Designing a minibinder against a ferritin-like diiron protein

The target is a ferritin-like diiron domain-containing protein from an Actinomycetota bacterium.

Target sequence: MQTQEIIDLLNKDRANELIAILQYMNHHYRVTGENFTALQDMFKELGIVEMRHAEKLAERISLLGGEPVSRTDALKETTNLTVQDPSQPNQMVEANLDYERMAINDYTDHIKMIGSNDPVTTRILEDILAEEEEHANNLQSWLGTDENAFELRAAG

Starting binder sequence: MSDFDLSDENQEALFLIAEYFVDAFFDALDKNGDPDDFDPPLDFDELDDIVEDHGFNPFEVRRFLLRR

Folding the sequences together gives this model.
């Protein structure tokens, strides 16, 4: 695998991370009220982790001799993701879980494609992947809380 | 995209916001050293200038982020 192909994969990953930052922070600002303080905090914490991912990817791209894609029109062409902004808190959690599942699949695939061709990049992506799996677990756990279970029983 | 009505043109502007958050976070980390204390500013005057300079409508972008 050529170095430019690795840079292209990392730029796609970084563009996806920028969408994740926006989605988590938007949901952090929109989920309000005393009943959702823990969810507000979780969305902010996860958004901050994605900010660290975006920076690690940019640093690696630059070290490999590439440039992080920064123009807005180029970023829009680099990712297929758009910010999902549903109205209800459970739907926000589901949308973020959908992102995490996509990210887990993409990072897993990129790790396989790069492999021993660039062990340092592979390690960076493995560390990010581990954190995305933790995010998916946290979001899934929130969906199983007593509050969510109460809403399901009340609807049923 | 179906759950909110931000124009497709303004979706590009959202990347400016994402980069602003990343820059603000790492600037705060350099000054403070504690990422848990990071609290993004609610005043978007600098962000409005960046958004306008790139040809986007800052009022639409703010409305998306601050829908209260």
């Amino acid at each position: 695998m050529q170095t430019q192909e690795i840079i292209d994969l990392l730029n796609k990953d970084r563009a996806n991370e920028l969408i994740a930052i926006l989605q988590y922070m938007n949901h952090h600002y929109r989920v309000t009220g005393e009943n959702f303080t823990a969810l507000q905090d979780m969305f902010k914490e996860l958004g901050i982790v994605e900010m660290r991912h975006a920076e690690k990817l940019a640093e690696r791209i630059s070290l490999l001799g590439g440039e992080p894609v920064s123009r807005t029109d180029a970023l829009k062409e680099t990712t297929n993701l758009t910010v999902q902004d549903p109205s209800q808190p459970n739907q926000m959690v589901e949308a973020n879980l959908d992102y995490e599942r996509m990210a887990i699949n993409d990072y897993t695939d990129h790790i396989k494609m790069i492999g021993s061709n660039d062990p340092v990049t592979t390690r960076i992506l493995e560390d990010i992947l581990a954190e995305e799996e933790e995010h998916a677990n946290n979001l899934q756990s929130w969906l199983g809380t007593d509050e969510n279970a109460f809403e399901l029983r009340a609807a049923g | 995209m179906s759950d909110f009505d931000l124009s497709d043109e303004n979706q590009e502007a959202l990347f400016l916001i994402a980069e602003y958050f990343v820059d603000a976070f790492f600037d705060a980390l350099d000054k403070n050293g504690d990422p848990d204390d990071f609290d993004p500013p609610l005043d978007f005057d600098e962000l409005d200038d960046i958004v306008e300079d790139h040809g986007f409508n800052p009022f639409e972008v703010r409305r998306f982020l601050l829908r209260r």

All structures and effects on binding described here are inferred by computation, and none has been measured.

1. The variant carrying I17T and P35E comes out ahead of the starting design in the prediction. In the binder's first helix, the smaller Thr17 still lies against target Leu22, as isoleucine did. Loop residue Pro35 only grazed target Arg52, and Glu35 has no stable partner. Binder Glu12 gains a hydrogen bond to target Thr72, while binder Phe38 loses its hold on target Lys44, Ile48 and Met51. These mixed changes do not explain the gain. Both mutations are kept, and this variant becomes the incumbent.

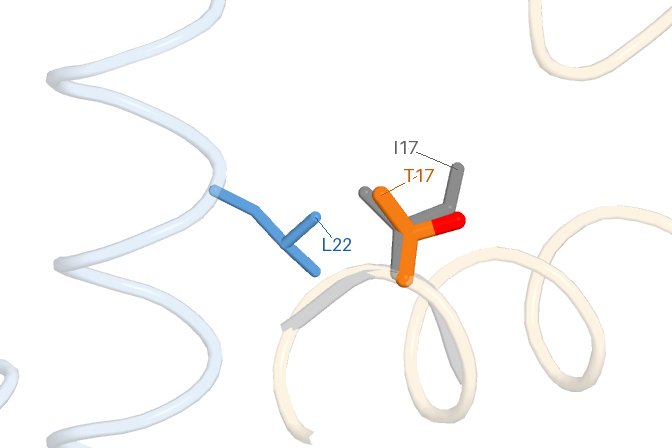
I17T beside target Leu22, with the old side chain in gray, the new one in orange and target residues in blue. The close-ups each come from a single predicted structure, whose polar contacts are dashed; the text goes by what most predictions agree on, which may be fewer bonds.

2. With F15K and F44W, the variant falls far behind in the prediction, and no reliable complex emerges. Phe15, in the first helix, had nestled among target Leu18, Ile19, Leu75, Lys76 and Thr79, while loop residue Phe44 rested on target Tyr29. Putting a charge into that largely hydrophobic patch is probably costly, although the bulkier tryptophan may contribute too.

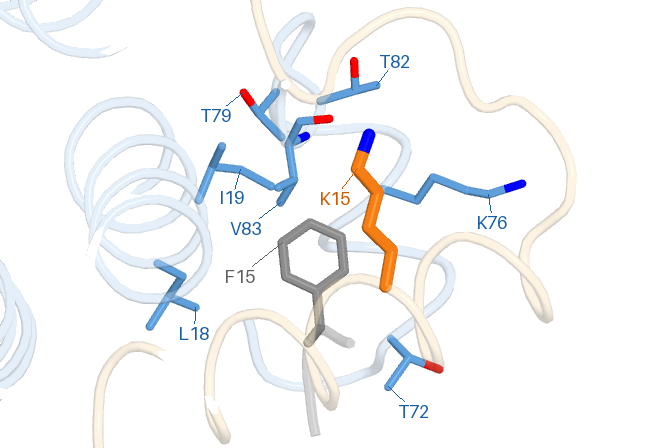
F15K laid onto the earlier design's pose, near target Leu18, Ile19, Lys76 and Thr79.

3. Combining F26Y with R67G puts the variant ahead in the prediction. Tyr26, in the first helix, keeps the ring's contacts with target Arg52 and Glu55, charged neighbors that may suit its hydroxyl. Near the binder's C-terminus, Gly67 gives up a salt bridge to target Asp85 but also removes a positive charge from beside target Arg30. Binder Glu35 now pairs with target Arg52, and binder Phe38 returns to target Ile48 and Met51. Either mutation could be responsible, and both enter the incumbent.

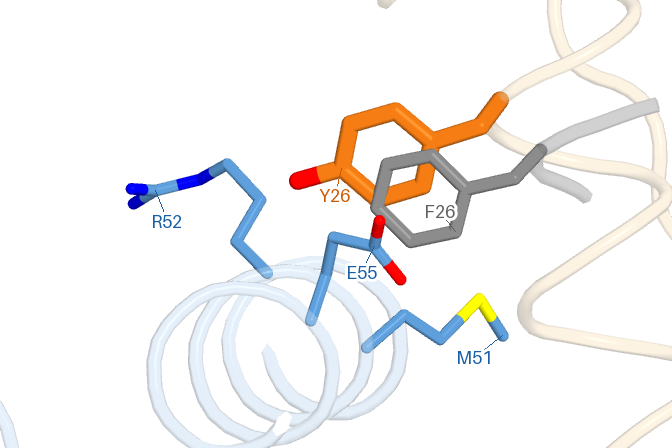
F26Y with target Met51, Arg52 and Glu55.

4. E12R and A18L, both in the first helix, leave the variant far behind in the prediction, without a dependable binding pose. Glu12 had touched target Thr72, and Ala18 sat against target Leu18 and Leu22. Alanine can let a helix approach closely, so leucine may crowd this spot, but the charge reversal at position 12 is also a possible cause.

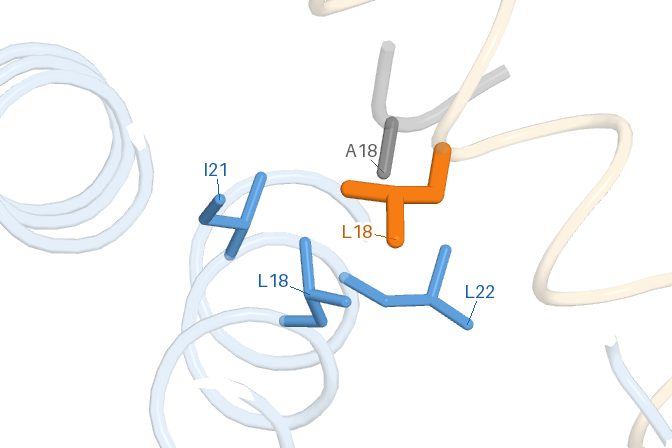
A18L with target Leu18, Ile21 and Leu22.

5. The prediction places the V22L and F38N variant far behind the incumbent and finds no convincing pose for it. Val22 in the first helix and Phe38 in the loop had both met target Met51, with Phe38 also covering target Ile48. Leucine may be too long for the valine's space, and the small, polar asparagine is probably a poor cover for these nonpolar side chains.

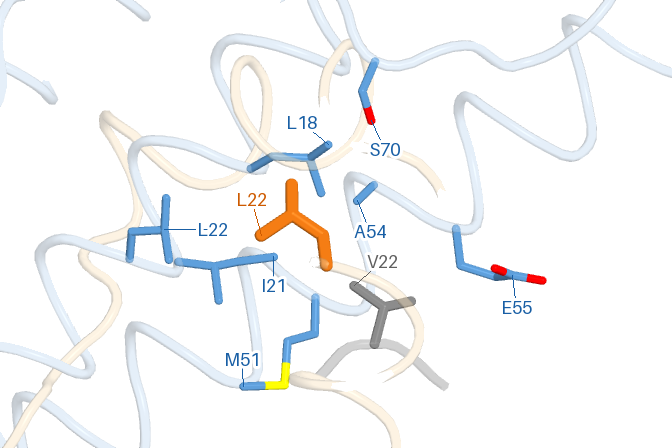
V22L laid onto the earlier design's pose, with target Leu18, Ile21, Met51 and Glu55 among its neighbors.

6. Pairing E12R with F25L also comes out far behind in the prediction, again with no trustworthy complex. The ring of Phe25, in the first helix, had spanned target Ile48, Met51 and Arg52, a surface that leucine would be expected to cover less fully. Arg12, replacing the glutamate against target Thr72, is shared with variant 4, which makes it suspect without isolating its effect.

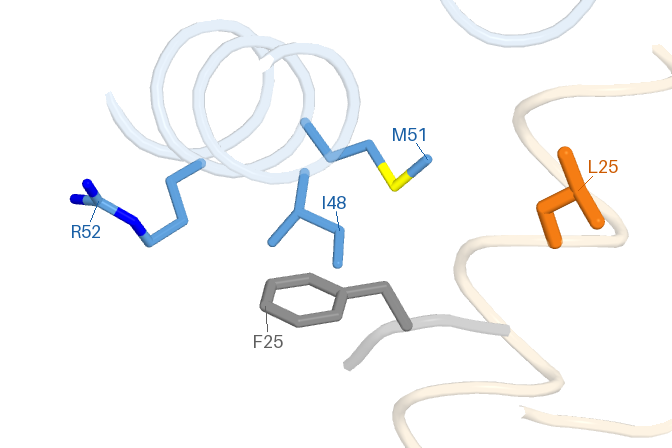
F25L laid onto the earlier design's pose, beside target Ile48, Met51 and Arg52.

7. The variant with E19M and L65N comes out behind in the prediction. In the first helix, Met19 keeps contact with target Leu18 and reaches target Ser70 and Leu75, but forfeits the salt bridge to target Arg14. In the third helix, Leu65 had leaned on target Tyr29, which Asn65 merely brushes. Neighboring binder Phe64 loses its contacts with target Leu22 and Leu81 and its backbone hydrogen bond to target Asn26. The added nonpolar contact apparently does not repay these losses.

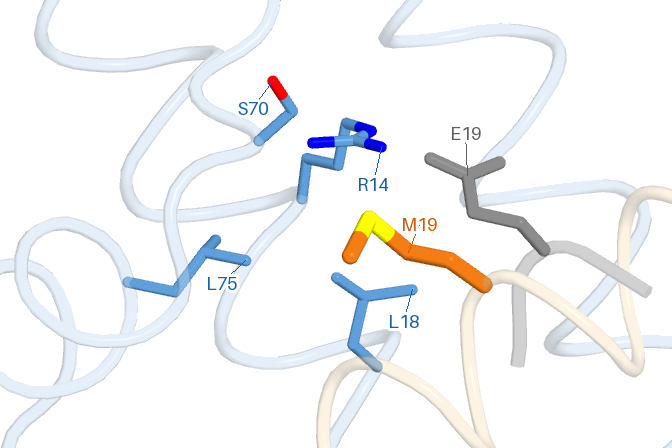
E19M with target Arg14, Leu18, Ser70 and Leu75.

8. F15W together with F25Y lands far behind in the prediction. Both larger rings keep their partners along the first helix. Trp15 adds target Ala15 and Thr79 to Leu18, Ile19 and Leu75, and Tyr25 adds a hydrogen bond to target Arg52. Although further polar contacts appear elsewhere, binder Phe38 leaves target Met51 and binder Phe64 leaves target Leu81. The extra bulk may disturb the overall fit, but the contacts do not account for so large a setback.

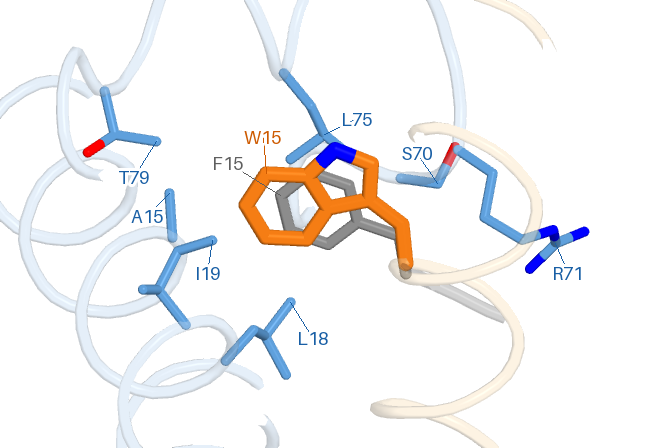
F15W with target Ala15, Leu18, Ile19, Leu75 and Thr79.

9. Introducing F21G and F38V sends the variant far behind in the prediction, with no credible pose. Phe21, in the first helix, had covered target Ile21, Met25 and Met51, and loop residue Phe38 had covered target Ile48 and Met51. Shrinking both probably strips too much hydrophobic surface from this region, and glycine may also destabilize the helix.

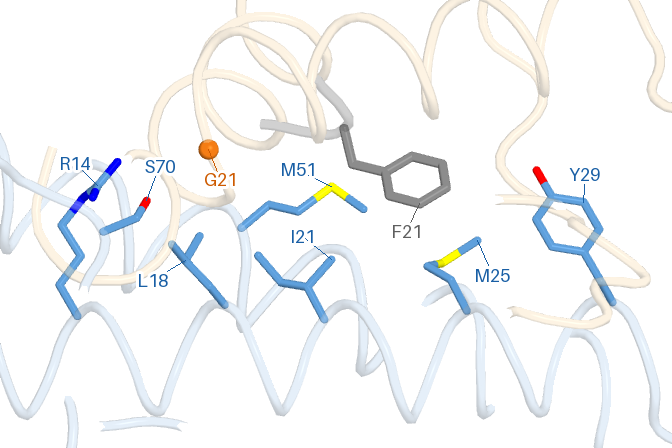
F21G laid onto the earlier design's pose, near target Ile21, Met25, Tyr29 and Met51.

10. D8N combined with F15W comes out behind in the prediction. Early in the first helix, Asp8 had formed a salt bridge with target Lys76, which the neutral Asn8 only skims. Trp15 again spreads further than phenylalanine, reaching target Ala15, Thr72, Lys76 and Thr79, while binder Phe64 loses target Leu22 and Leu81. Both tryptophan variants loosen Phe64, suggesting that a wider footprint here is paid for elsewhere.

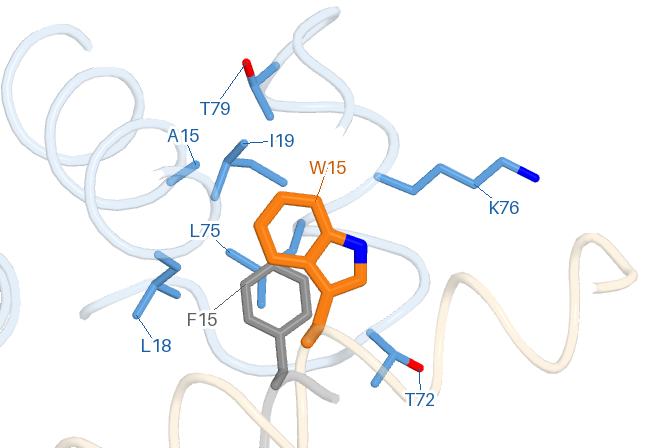
F15W with target Ala15, Leu18, Ile19, Thr72, Leu75, Lys76 and Thr79.

11. For L14Y with E35K, the prediction puts the variant far behind and yields no reliable complex. Leu14, in the first helix, had rested against target Leu22, where tyrosine may fit poorly. In the loop, Lys35 replaces the glutamate that paired with target Arg52, so a likely repulsion takes the place of a salt bridge.

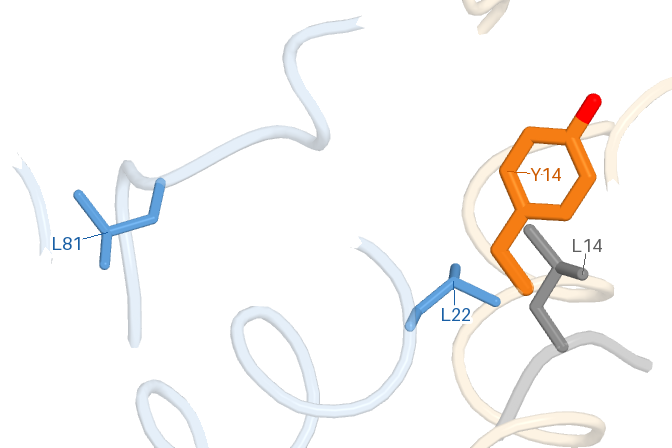
L14Y with target Leu22 and Leu81.

12. The L14M and F21V variant finishes far behind in the prediction, likewise lacking a dependable pose. Methionine preserves the nonpolar character of the first-helix residue facing target Leu22. The more drastic change is to Val21, which is probably too short to span target Ile21, Met25 and Met51 as phenylalanine did, although the two effects cannot be separated.

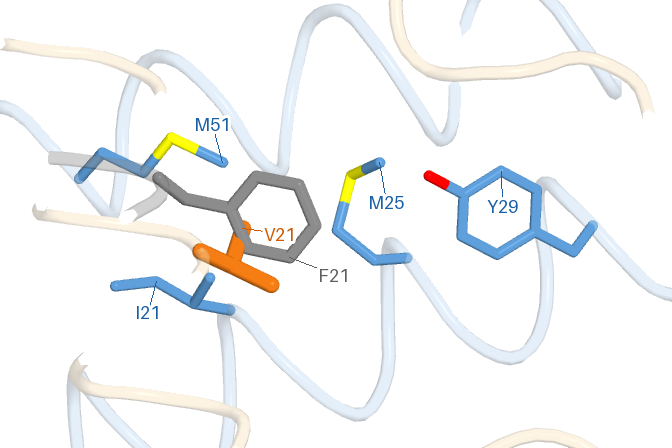
F21V with target Ile21, Met25, Tyr29 and Met51.

13. With E19Q and D39E, the variant comes out ahead in the prediction. In the first helix, Gln19 exchanges the salt bridge to target Arg14 for a hydrogen bond and drops the contact with target Leu18. Loop residue Glu39, like the aspartate before it, has only glancing contact with target Lys44, but adjacent binder Pro40 gains target His28. Comparison with variant 7 suggests that position 19 needs a polar partner for the arginine, though not necessarily a charged one. Both mutations join the incumbent.

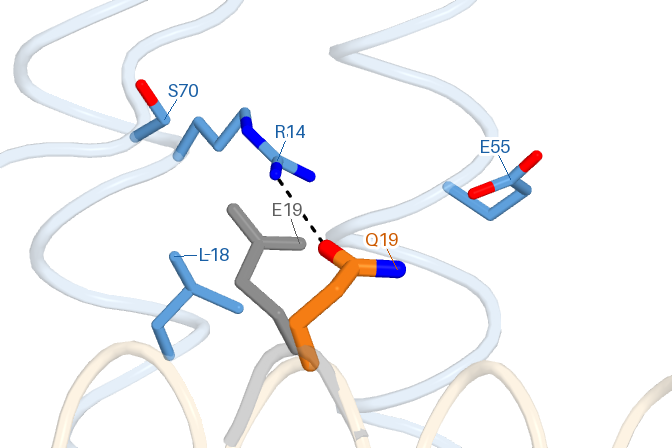
E19Q with target Arg14, Leu18, Glu55 and Ser70.

14. F25L with L66F drops far behind the new incumbent in the prediction. Leu25 retains target Ile48 and Met51 but no longer reaches target Arg52, consistent with a need for the ring. In the third helix, Phe66 lies on target Tyr29 as leucine did, gaining no new partner. Binder Phe15 also loses target Ala15, and binder Phe64 loses target Leu81.

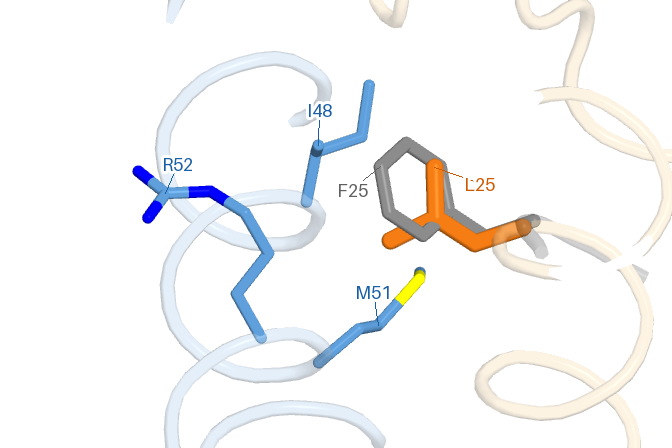
F25L with target Ile48, Met51 and Arg52.

15. The combination of L66F and R68L comes out far behind in the prediction. Phe66 still meets target Tyr29, and the binder's terminal residue has no lasting target contact as either arginine or leucine. The pose shifts, however: binder Phe15 trades target Ala15 and Ser70 for Lys76, and binder Gln19 loses its hydrogen bond to target Arg14. Since variant 14 also carries Phe66, that larger side chain may interfere with how the binder sits.

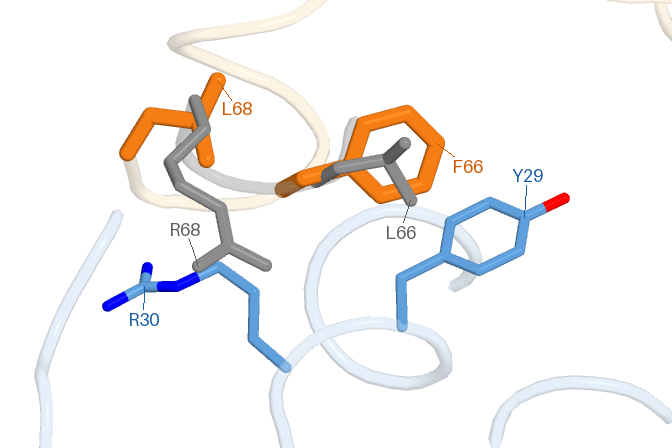
L66F and R68L with target Tyr29 and Arg30.

16. Adding hydroxyls through F21Y and F64Y sets the variant far behind in the prediction. Tyr21 keeps target Ile21, Met25 and Met51 but loses Tyr29. In the third helix, Phe64 had contacted target Leu22, Asn26, Leu81 and Val83, with a backbone hydrogen bond to Asn26, whereas Tyr64 retains only Val83. The bond from binder Gln19 to target Arg14 also disappears. These mostly nonpolar sites may have little room for a polar tip.

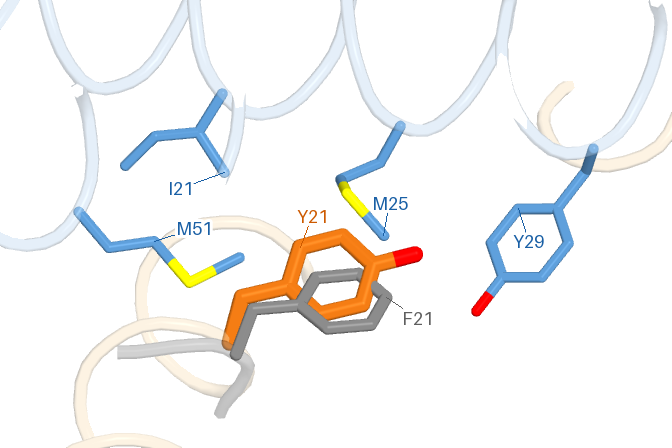
F21Y with target Ile21, Met25, Tyr29 and Met51.

17. The variant bearing F21L and R63Q ends up far behind in the prediction. Leu21 makes only faint contact with target Ile21, Met25 and Met51 and misses Tyr29, and binder Phe38 slips off target Met51. Position 63, in the third helix, has no persistent target contact before or after. The lost ring is therefore the likelier cause, suggesting that hydrophobicity alone is not enough at position 21.

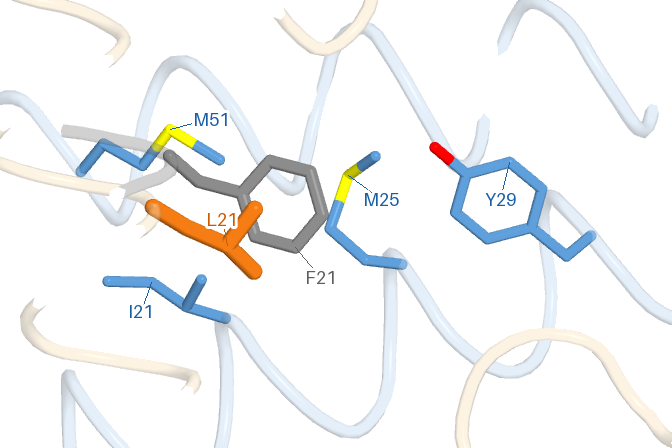
F21L with target Ile21, Met25, Tyr29 and Met51.

18. F21V and F64M come out far behind in the prediction, leaving no convincing complex. The mutations remove one ring from target Ile21, Met25, Tyr29 and Met51 and another from target Leu22, Asn26, Leu81 and Val83. Short valine and flexible methionine probably cannot reproduce those broad, flat contacts.

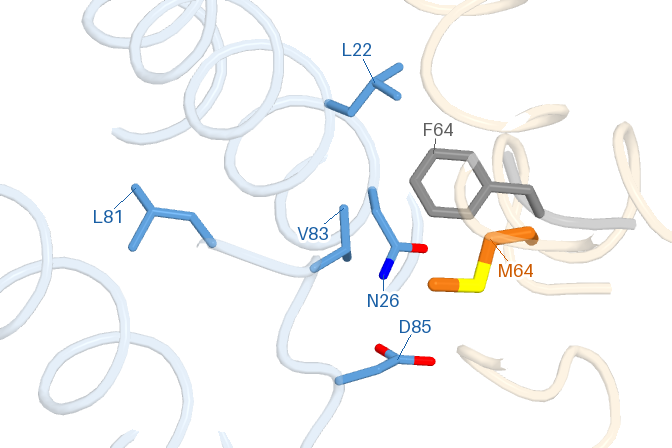
F64M with target Leu22, Asn26, Leu81, Val83 and Asp85.

The best design overall is variant 13, which carries I17T, P35E, F26Y, R67G, E19Q and D39E. It comes out far ahead of the starting design in the prediction, and its interface is modelled with confidence.

Final binder sequence: MSDFDLSDENQEALFLTAQYFVDAFYDALDKNGDEDDFEPPLDFDELDDIVEDHGFNPFEVRRFLLGR

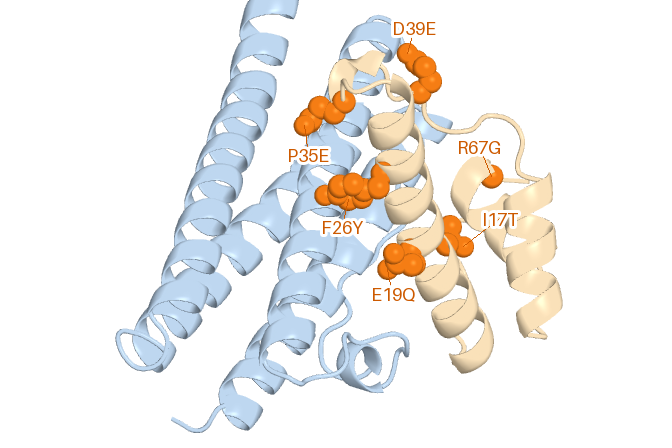
The whole final complex, with the target in pale blue, the binder in pale orange and side chains that differ from the start as orange spheres.

Because mutations came in pairs, the preferences of single positions remain inferences. The predictions favor a binder whose phenylalanines cover the target's exposed hydrophobic surface. Binder Phe21 is the best-supported case, lying across target Ile21, Met25, Tyr29 and Met51; every variant that replaces it falls far behind. Binder Phe15 belongs against target Leu18 and Leu75, Phe25 and Phe38 against target Ile48 and Met51, and Phe64 among target Leu22, Asn26, Leu81 and Val83. Between these rings, the predictions favor keeping the binder's compact Ala18 and Val22 and its Leu14, with binder Phe44, Leu65 and Leu66 around target Tyr29.

Around this core, the favored side chains are polar and matched to their neighbors: binder Asp8 for target Lys76, Glu12 for target Arg71 and Thr72, Gln19 for target Arg14, Glu35 for target Arg52, and Tyr26 beside target Arg52 and Glu55. The predictions argue against positive charge at binder positions 12, 15 and 35, against shrinking or enlarging the core phenylalanines, and against a ring at position 66. Added contacts at one position are no assurance of stronger predicted binding when the rest of the interface loosens.